A Minibinder for a Phenylobacterium Response Regulator

The target is a response regulator from Phenylobacterium, possibly a single domain of it: MRVLIVEDEPLIAASIEWELRDRGHEVLGPAASAAHAEDLARDGAPDLALVDINLVNRGDGVRLAHALRRIGVASVFVTGQVCEARENRDAALGLLAKPFPVESLDAVVRAAATLMAGGRPTAPPPCLELFAPFQGQRPRQDRSPQAAAV

The starting binder is a helical protein of 87 residues: NNGRVHLPRPERLAKPLAFFAEMTEVVDAFRAYMAEHAGDDNKEAKEEYLRQMKAIIDRFIANSPELTDADIQFLHNLFLAIEASIQ

The site is mostly helical. The target's Pro10, Leu11, Ala14 and Trp18 form a nonpolar strip, flanked by acidic residues including Glu9 and Asp22, and the binder covers it with its first and third helices. All structures and changes in binding described here are computed, not measured. Each design is compared with the parent sequence, the best one so far.

The first design, Ile82Trp, changes a third-helix residue that only grazes the target's Pro10. The replacement is predicted to hurt binding severely. No reliable bound arrangement emerges, perhaps because the large indole ring cannot be accommodated. Ile82 stays.

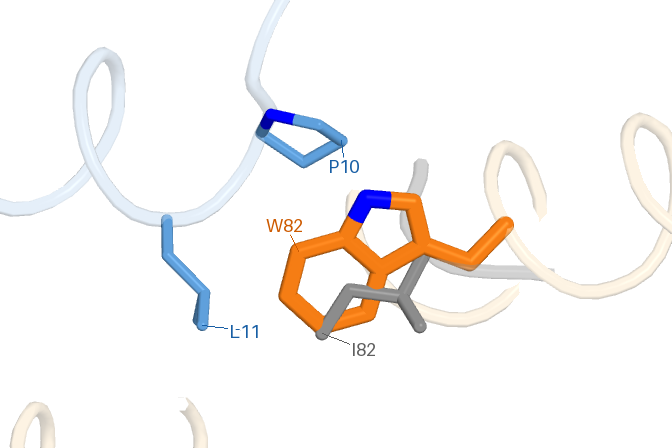
Ile82Trp beside the target's Pro10 and Leu11, with the old side chain gray, the new one orange and target residues blue. These views use one predicted model apiece and draw its polar contacts as dashes; the text follows the consensus of the predictions, so the two can differ.

The binder's Ala81 rests against the target's Pro10. When introduced, Ala81Val impairs predicted binding and is dropped. Valine still meets Pro10, but the binder's Ser85 no longer does, suggesting that the branched side chain holds the end of the helix away.

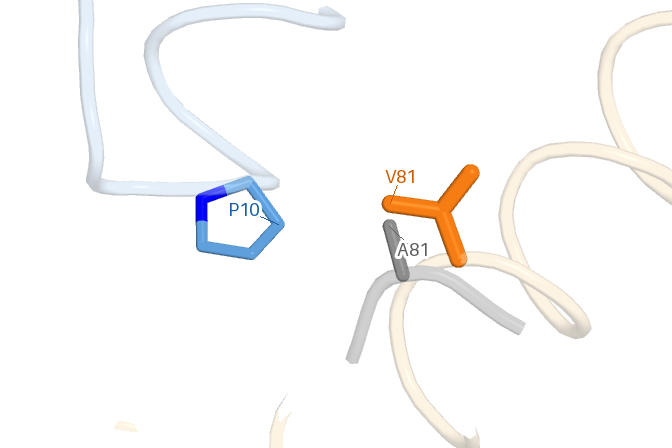
Ala81Val with the target's Pro10.

Arg31Lys alters a first-helix residue that forms a salt bridge with the target's Glu9. As far as predicted binding goes, it is beneficial, and it enters the parent sequence. Lysine makes the same bridge, so the contacts do not explain the gain.

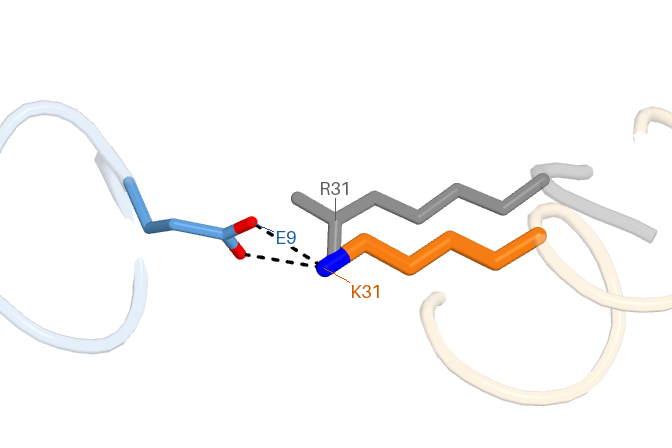
Arg31Lys with the target's Glu9.

Phe20Leu changes a first-helix ring that lies across the target's Leu11, Ala14, Ser15 and Trp18. It would seem to leave predicted affinity far lower. Leucine reaches only Ser15, and a new salt bridge from the binder's Arg9 to the target's Asp22 does not compensate. The broad ring is probably needed to fill the middle of the site, and Phe20 stays.

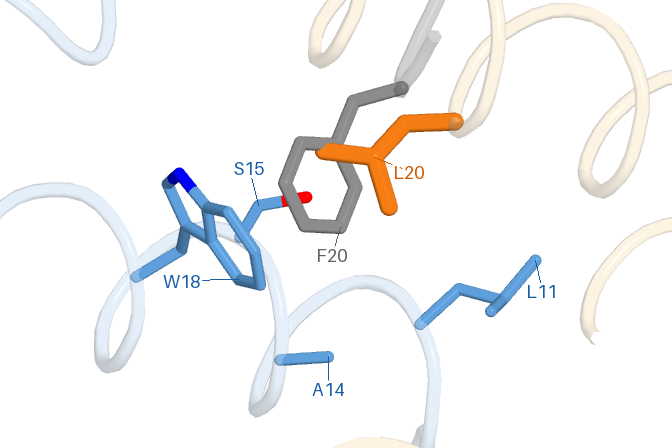
Phe20Leu with the target's Leu11, Ala14, Ser15 and Trp18.

In the parent sequence, Arg9 of the first helix has no steady partner on the target. After Arg9Tyr, the binder is expected to hold on more tightly. Tyrosine hydrogen-bonds to the target's Glu19 and packs against Glu19, Arg23 and Glu103. An uncharged ring with a hydroxyl plausibly suits this patch of mixed charge, and the replacement is carried forward.

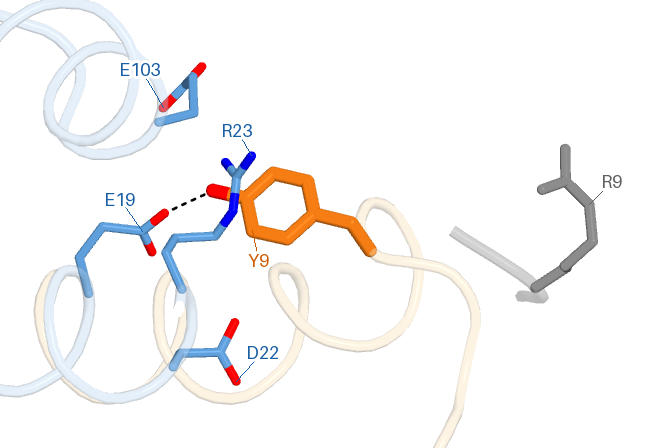
Arg9Tyr, with the old binder laid onto the new pose, near the target's Glu19, Asp22, Arg23 and Glu103.

Val27Gln replaces a first-helix residue in light contact with the target's Leu11. Predicted affinity is essentially unaltered. Glutamine packs on Leu11 and hydrogen-bonds to the target's Glu9, but such a bond may only repay the cost of displacing water. Val27 stays.

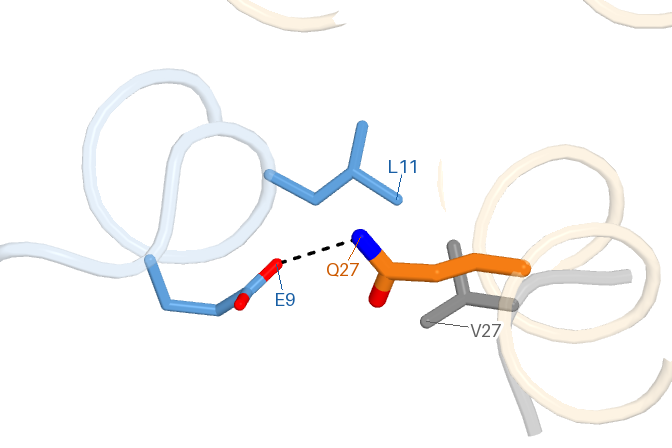
Val27Gln with the target's Glu9 and Leu11.

The next design combines Asn2His, in a loop that brushes the target's Arg21 and Asp22, with Tyr9Arg, at the ring lying on its Glu19, Arg23 and Glu103. The pair hurts modelled binding and is set aside. His2 finds no steady partner. Arg9 forms a salt bridge with Glu19, but misses Glu103 and sits near the like charge of Arg23. Either replacement could be responsible.

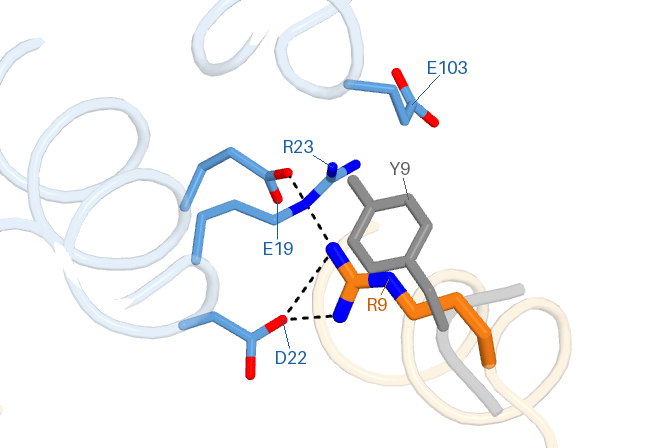
Tyr9Arg with the target's Glu19, Asp22, Arg23 and Glu103.

The binder's Phe74, on the third helix, packs against the target's Ala14, Glu17 and Trp18. Introducing Phe74His greatly impairs predicted binding. Histidine only skims the target's Glu17 and Arg21, and the binder shifts, its Tyr9 gaining a hydrogen bond to the target's Glu103. A polar ring is probably a poor cover for this largely nonpolar surface. Phe74 stays.

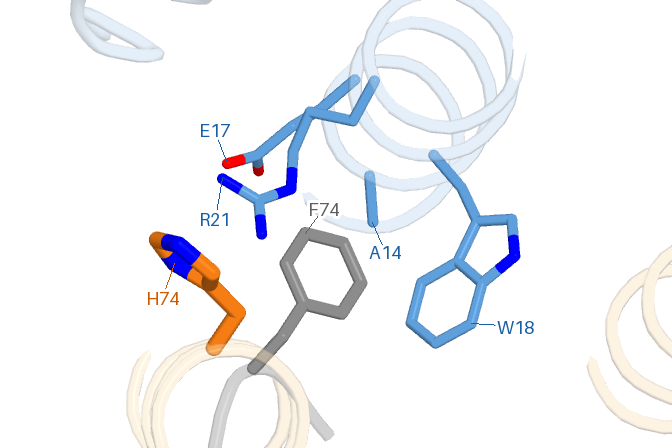
Phe74His with the target's Ala14, Glu17, Trp18 and Arg21.

Leu17Phe and Ile82Thr together alter two binder residues that lightly touch the target's Val102 and Pro10, respectively. For predicted binding, the combination is highly detrimental and is discarded. Phe17 has no steady contact, Thr82 still grazes Pro10, and the binder's Tyr9 leaves the target's Glu103. These small changes hardly explain so large a loss, which cannot be assigned to either replacement.

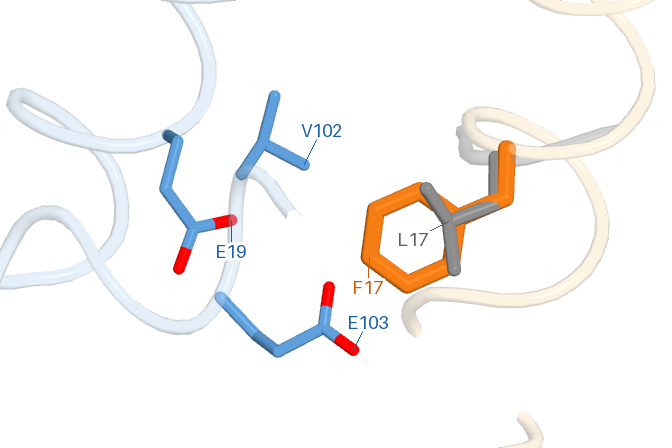
Leu17Phe with the target's Glu19, Val102 and Glu103.

Pro16Arg and Leu17Lys change neighbors on the first helix, the proline packed on the target's Trp18 and the leucine just reaching its Val102. Together they appear to leave computed affinity higher, and both join the parent sequence. Arg16 packs on Trp18 and Asp22 and forms salt bridges with the target's Glu19 and Asp22, while Lys17 pairs with its Glu103.

Elsewhere, the binder's Phe19 and Met53 gain contact with the target's Trp18 and Leu11, respectively, and its Asp71 trades packing on Trp18 for a hydrogen bond. The binder's Tyr9 loses Glu103, and its Ala81 loses Pro10. Positive charge plausibly suits this acidic edge, and removing proline may steady the helix, but the contributions cannot be separated.

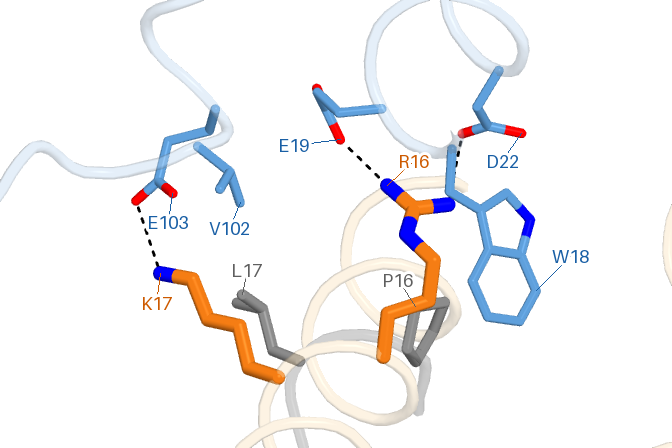
Pro16Arg and Leu17Lys with the target's Trp18, Glu19, Asp22, Val102 and Glu103.

Asp71Asn removes the charge from the third-helix residue that hydrogen-bonds to the target's Trp18. Afterward, the binder is predicted to hold about as tightly as the parent sequence. Asparagine packs on Trp18 instead, while the binder's Phe19 leaves that ring and its Arg16 stops packing on the target's Asp22. The hydrogen bond seems dispensable, though Asp71 is retained.

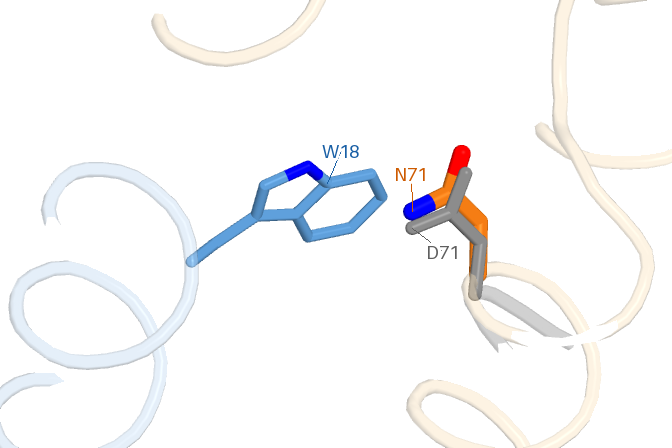
Asp71Asn with the target's Trp18.

Phe19His and Val27Asn replace first-helix residues that rest on the target's Trp18 and Leu11, respectively. Computed affinity is about the same, and neither is adopted. His19 loses steady contact, Asn27 still meets Leu11, and the binder's Asp71 reverts to packing on Trp18. Both positions seem peripheral enough to accept polar side chains.

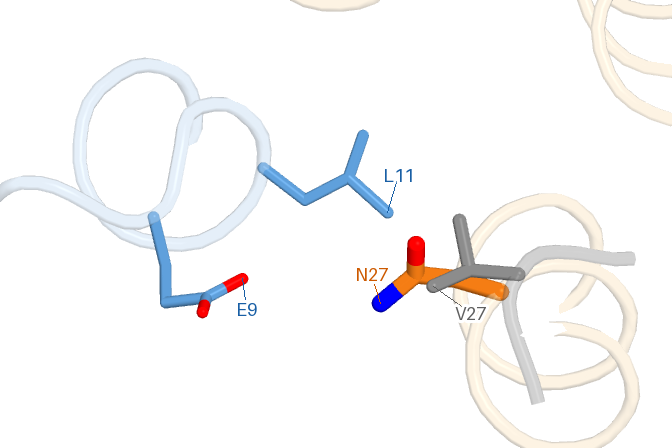
Val27Asn with the target's Glu9 and Leu11.

Leu67Trp enlarges a binder loop residue lying on the target's Trp18, and the accompanying Phe74Tyr adds a hydroxyl to the ring against its Ala14, Glu17 and Trp18. The pair is predicted to hurt binding and is not kept. Trp67 still meets Trp18. Tyr74 hydrogen-bonds to the backbone of Ala14 but loses Trp18, as does the binder's Phe60, although its Asp71 gains packing there. Disturbed packing around the target's indole is a plausible cause, and either replacement could produce it.

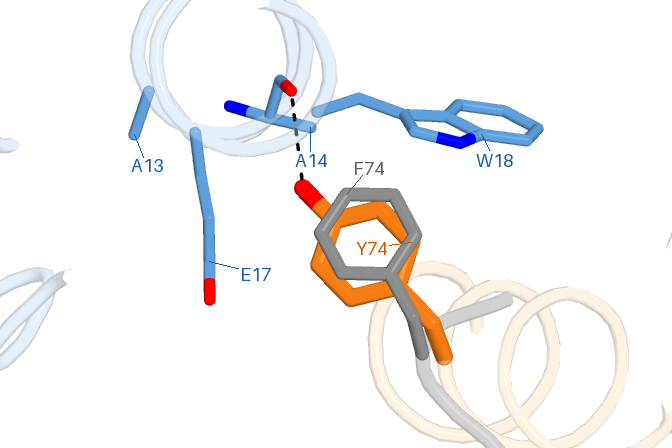
Phe74Tyr with the target's Ala13, Ala14, Glu17 and Trp18.

Another design pairs Arg16Gln, at the residue bridging the target's Glu19 and Asp22, with Phe74Leu, at the ring on its Ala14, Glu17 and Trp18. Introduced together, they have little effect on predicted binding, and the parent sequence stands. Gln16 loses both salt bridges and Leu74 loses Ala14, but both touch Trp18. The binder's Asp71 gains packing on Trp18, and its Ala81 returns to the target's Pro10. Unless opposing effects cancel, neither those bridges nor an aromatic ring at position 74 is essential.

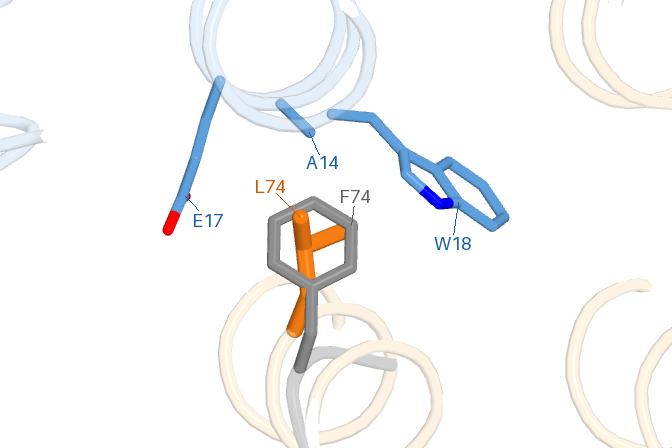
Phe74Leu with the target's Ala14, Glu17 and Trp18.

The binder's Leu13, on the first helix, packs against the target's Glu103. In terms of predicted binding, Leu13Tyr is strongly detrimental and is rejected. Tyrosine packs on the target's Val102 and Glu103 and hydrogen-bonds to the latter, but the salt bridge from the binder's Lys17 disappears. The larger residue may crowd out a more valuable partner for Glu103.

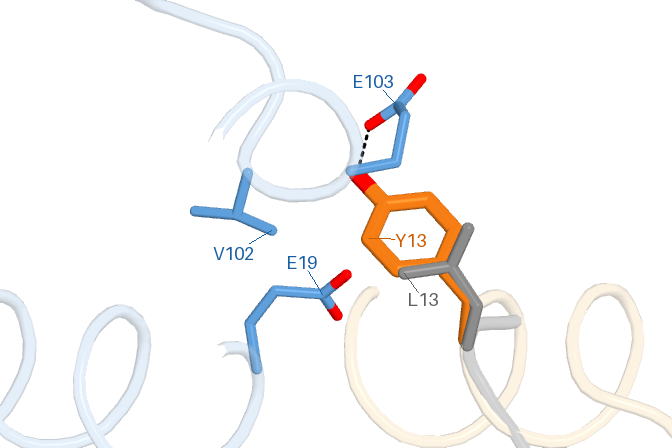
Leu13Tyr with the target's Glu19, Val102 and Glu103.

Tyr9Arg returns on its own, in a parent sequence whose tyrosine touches the target's Glu19 and Arg23. It would seem to leave predicted affinity where it was, and Tyr9 stays. Arginine forms salt bridges with the target's Glu19 and Asp22, perhaps offset by repulsion from Arg23. The binder's Arg16 stops packing on Asp22, and its Asp71 loses the hydrogen bond to the target's Trp18. Tyrosine's earlier advantage may have depended on reaching Glu103, which it no longer does.

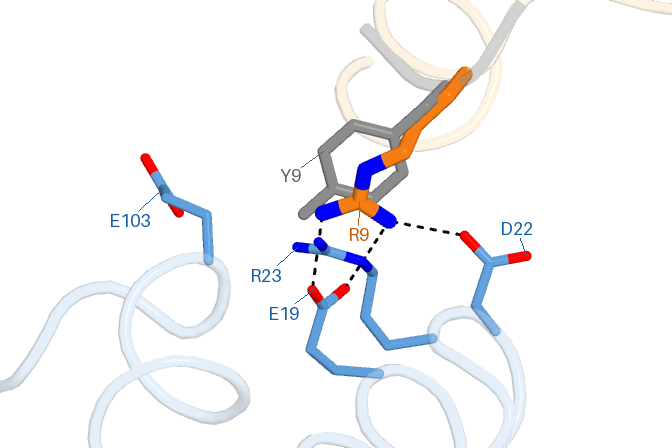
Tyr9Arg with the target's Glu19, Asp22, Arg23 and Glu103.

The best design carries Arg9Tyr, Pro16Arg, Leu17Lys and Arg31Lys. It has a confidently modelled interface and is predicted to bind far better than the starting binder: NNGRVHLPYPERLAKRKAFFAEMTEVVDAFKAYMAEHAGDDNKEAKEEYLRQMKAIIDRFIANSPELTDADIQFLHNLFLAIEASIQ

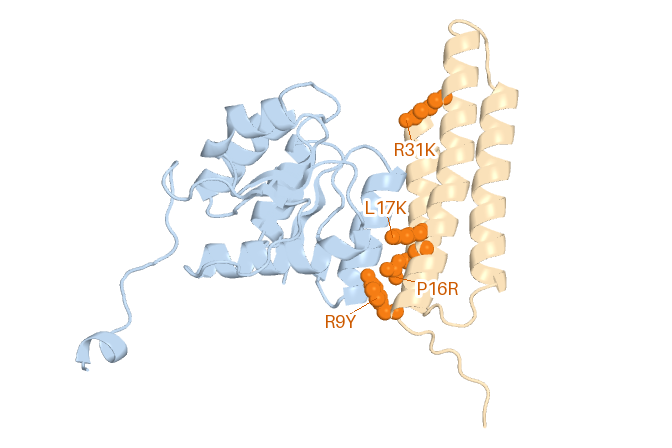
The final complex, with the target pale blue, the binder pale orange and side chains that differ from the start as orange spheres.

Against this target, the predictions favor a nonpolar center with charged edges. The binder needs the breadth of phenylalanine at position 20 and a nonpolar side chain at 74 that keeps contact with the target's Trp18. Its Met23, Leu67, Leu75 and Leu78 complete the cover of the strip, although none is tested alone. At the edges, the favored design sets Lys31 against the target's Glu9, Lys17 against Glu103, and Arg12 and Arg16 against Asp22. Tyrosine suits binder position 9, with arginine comparable once Arg16 and Lys17 are present, and positions 19, 27 and 71 appear tolerant.

The predictions disfavor added bulk at binder positions 13, 81 and 82, leucine at 20 and histidine at 74. They also give little reason to pursue an extra hydrogen bond at the expense of established packing or a salt bridge.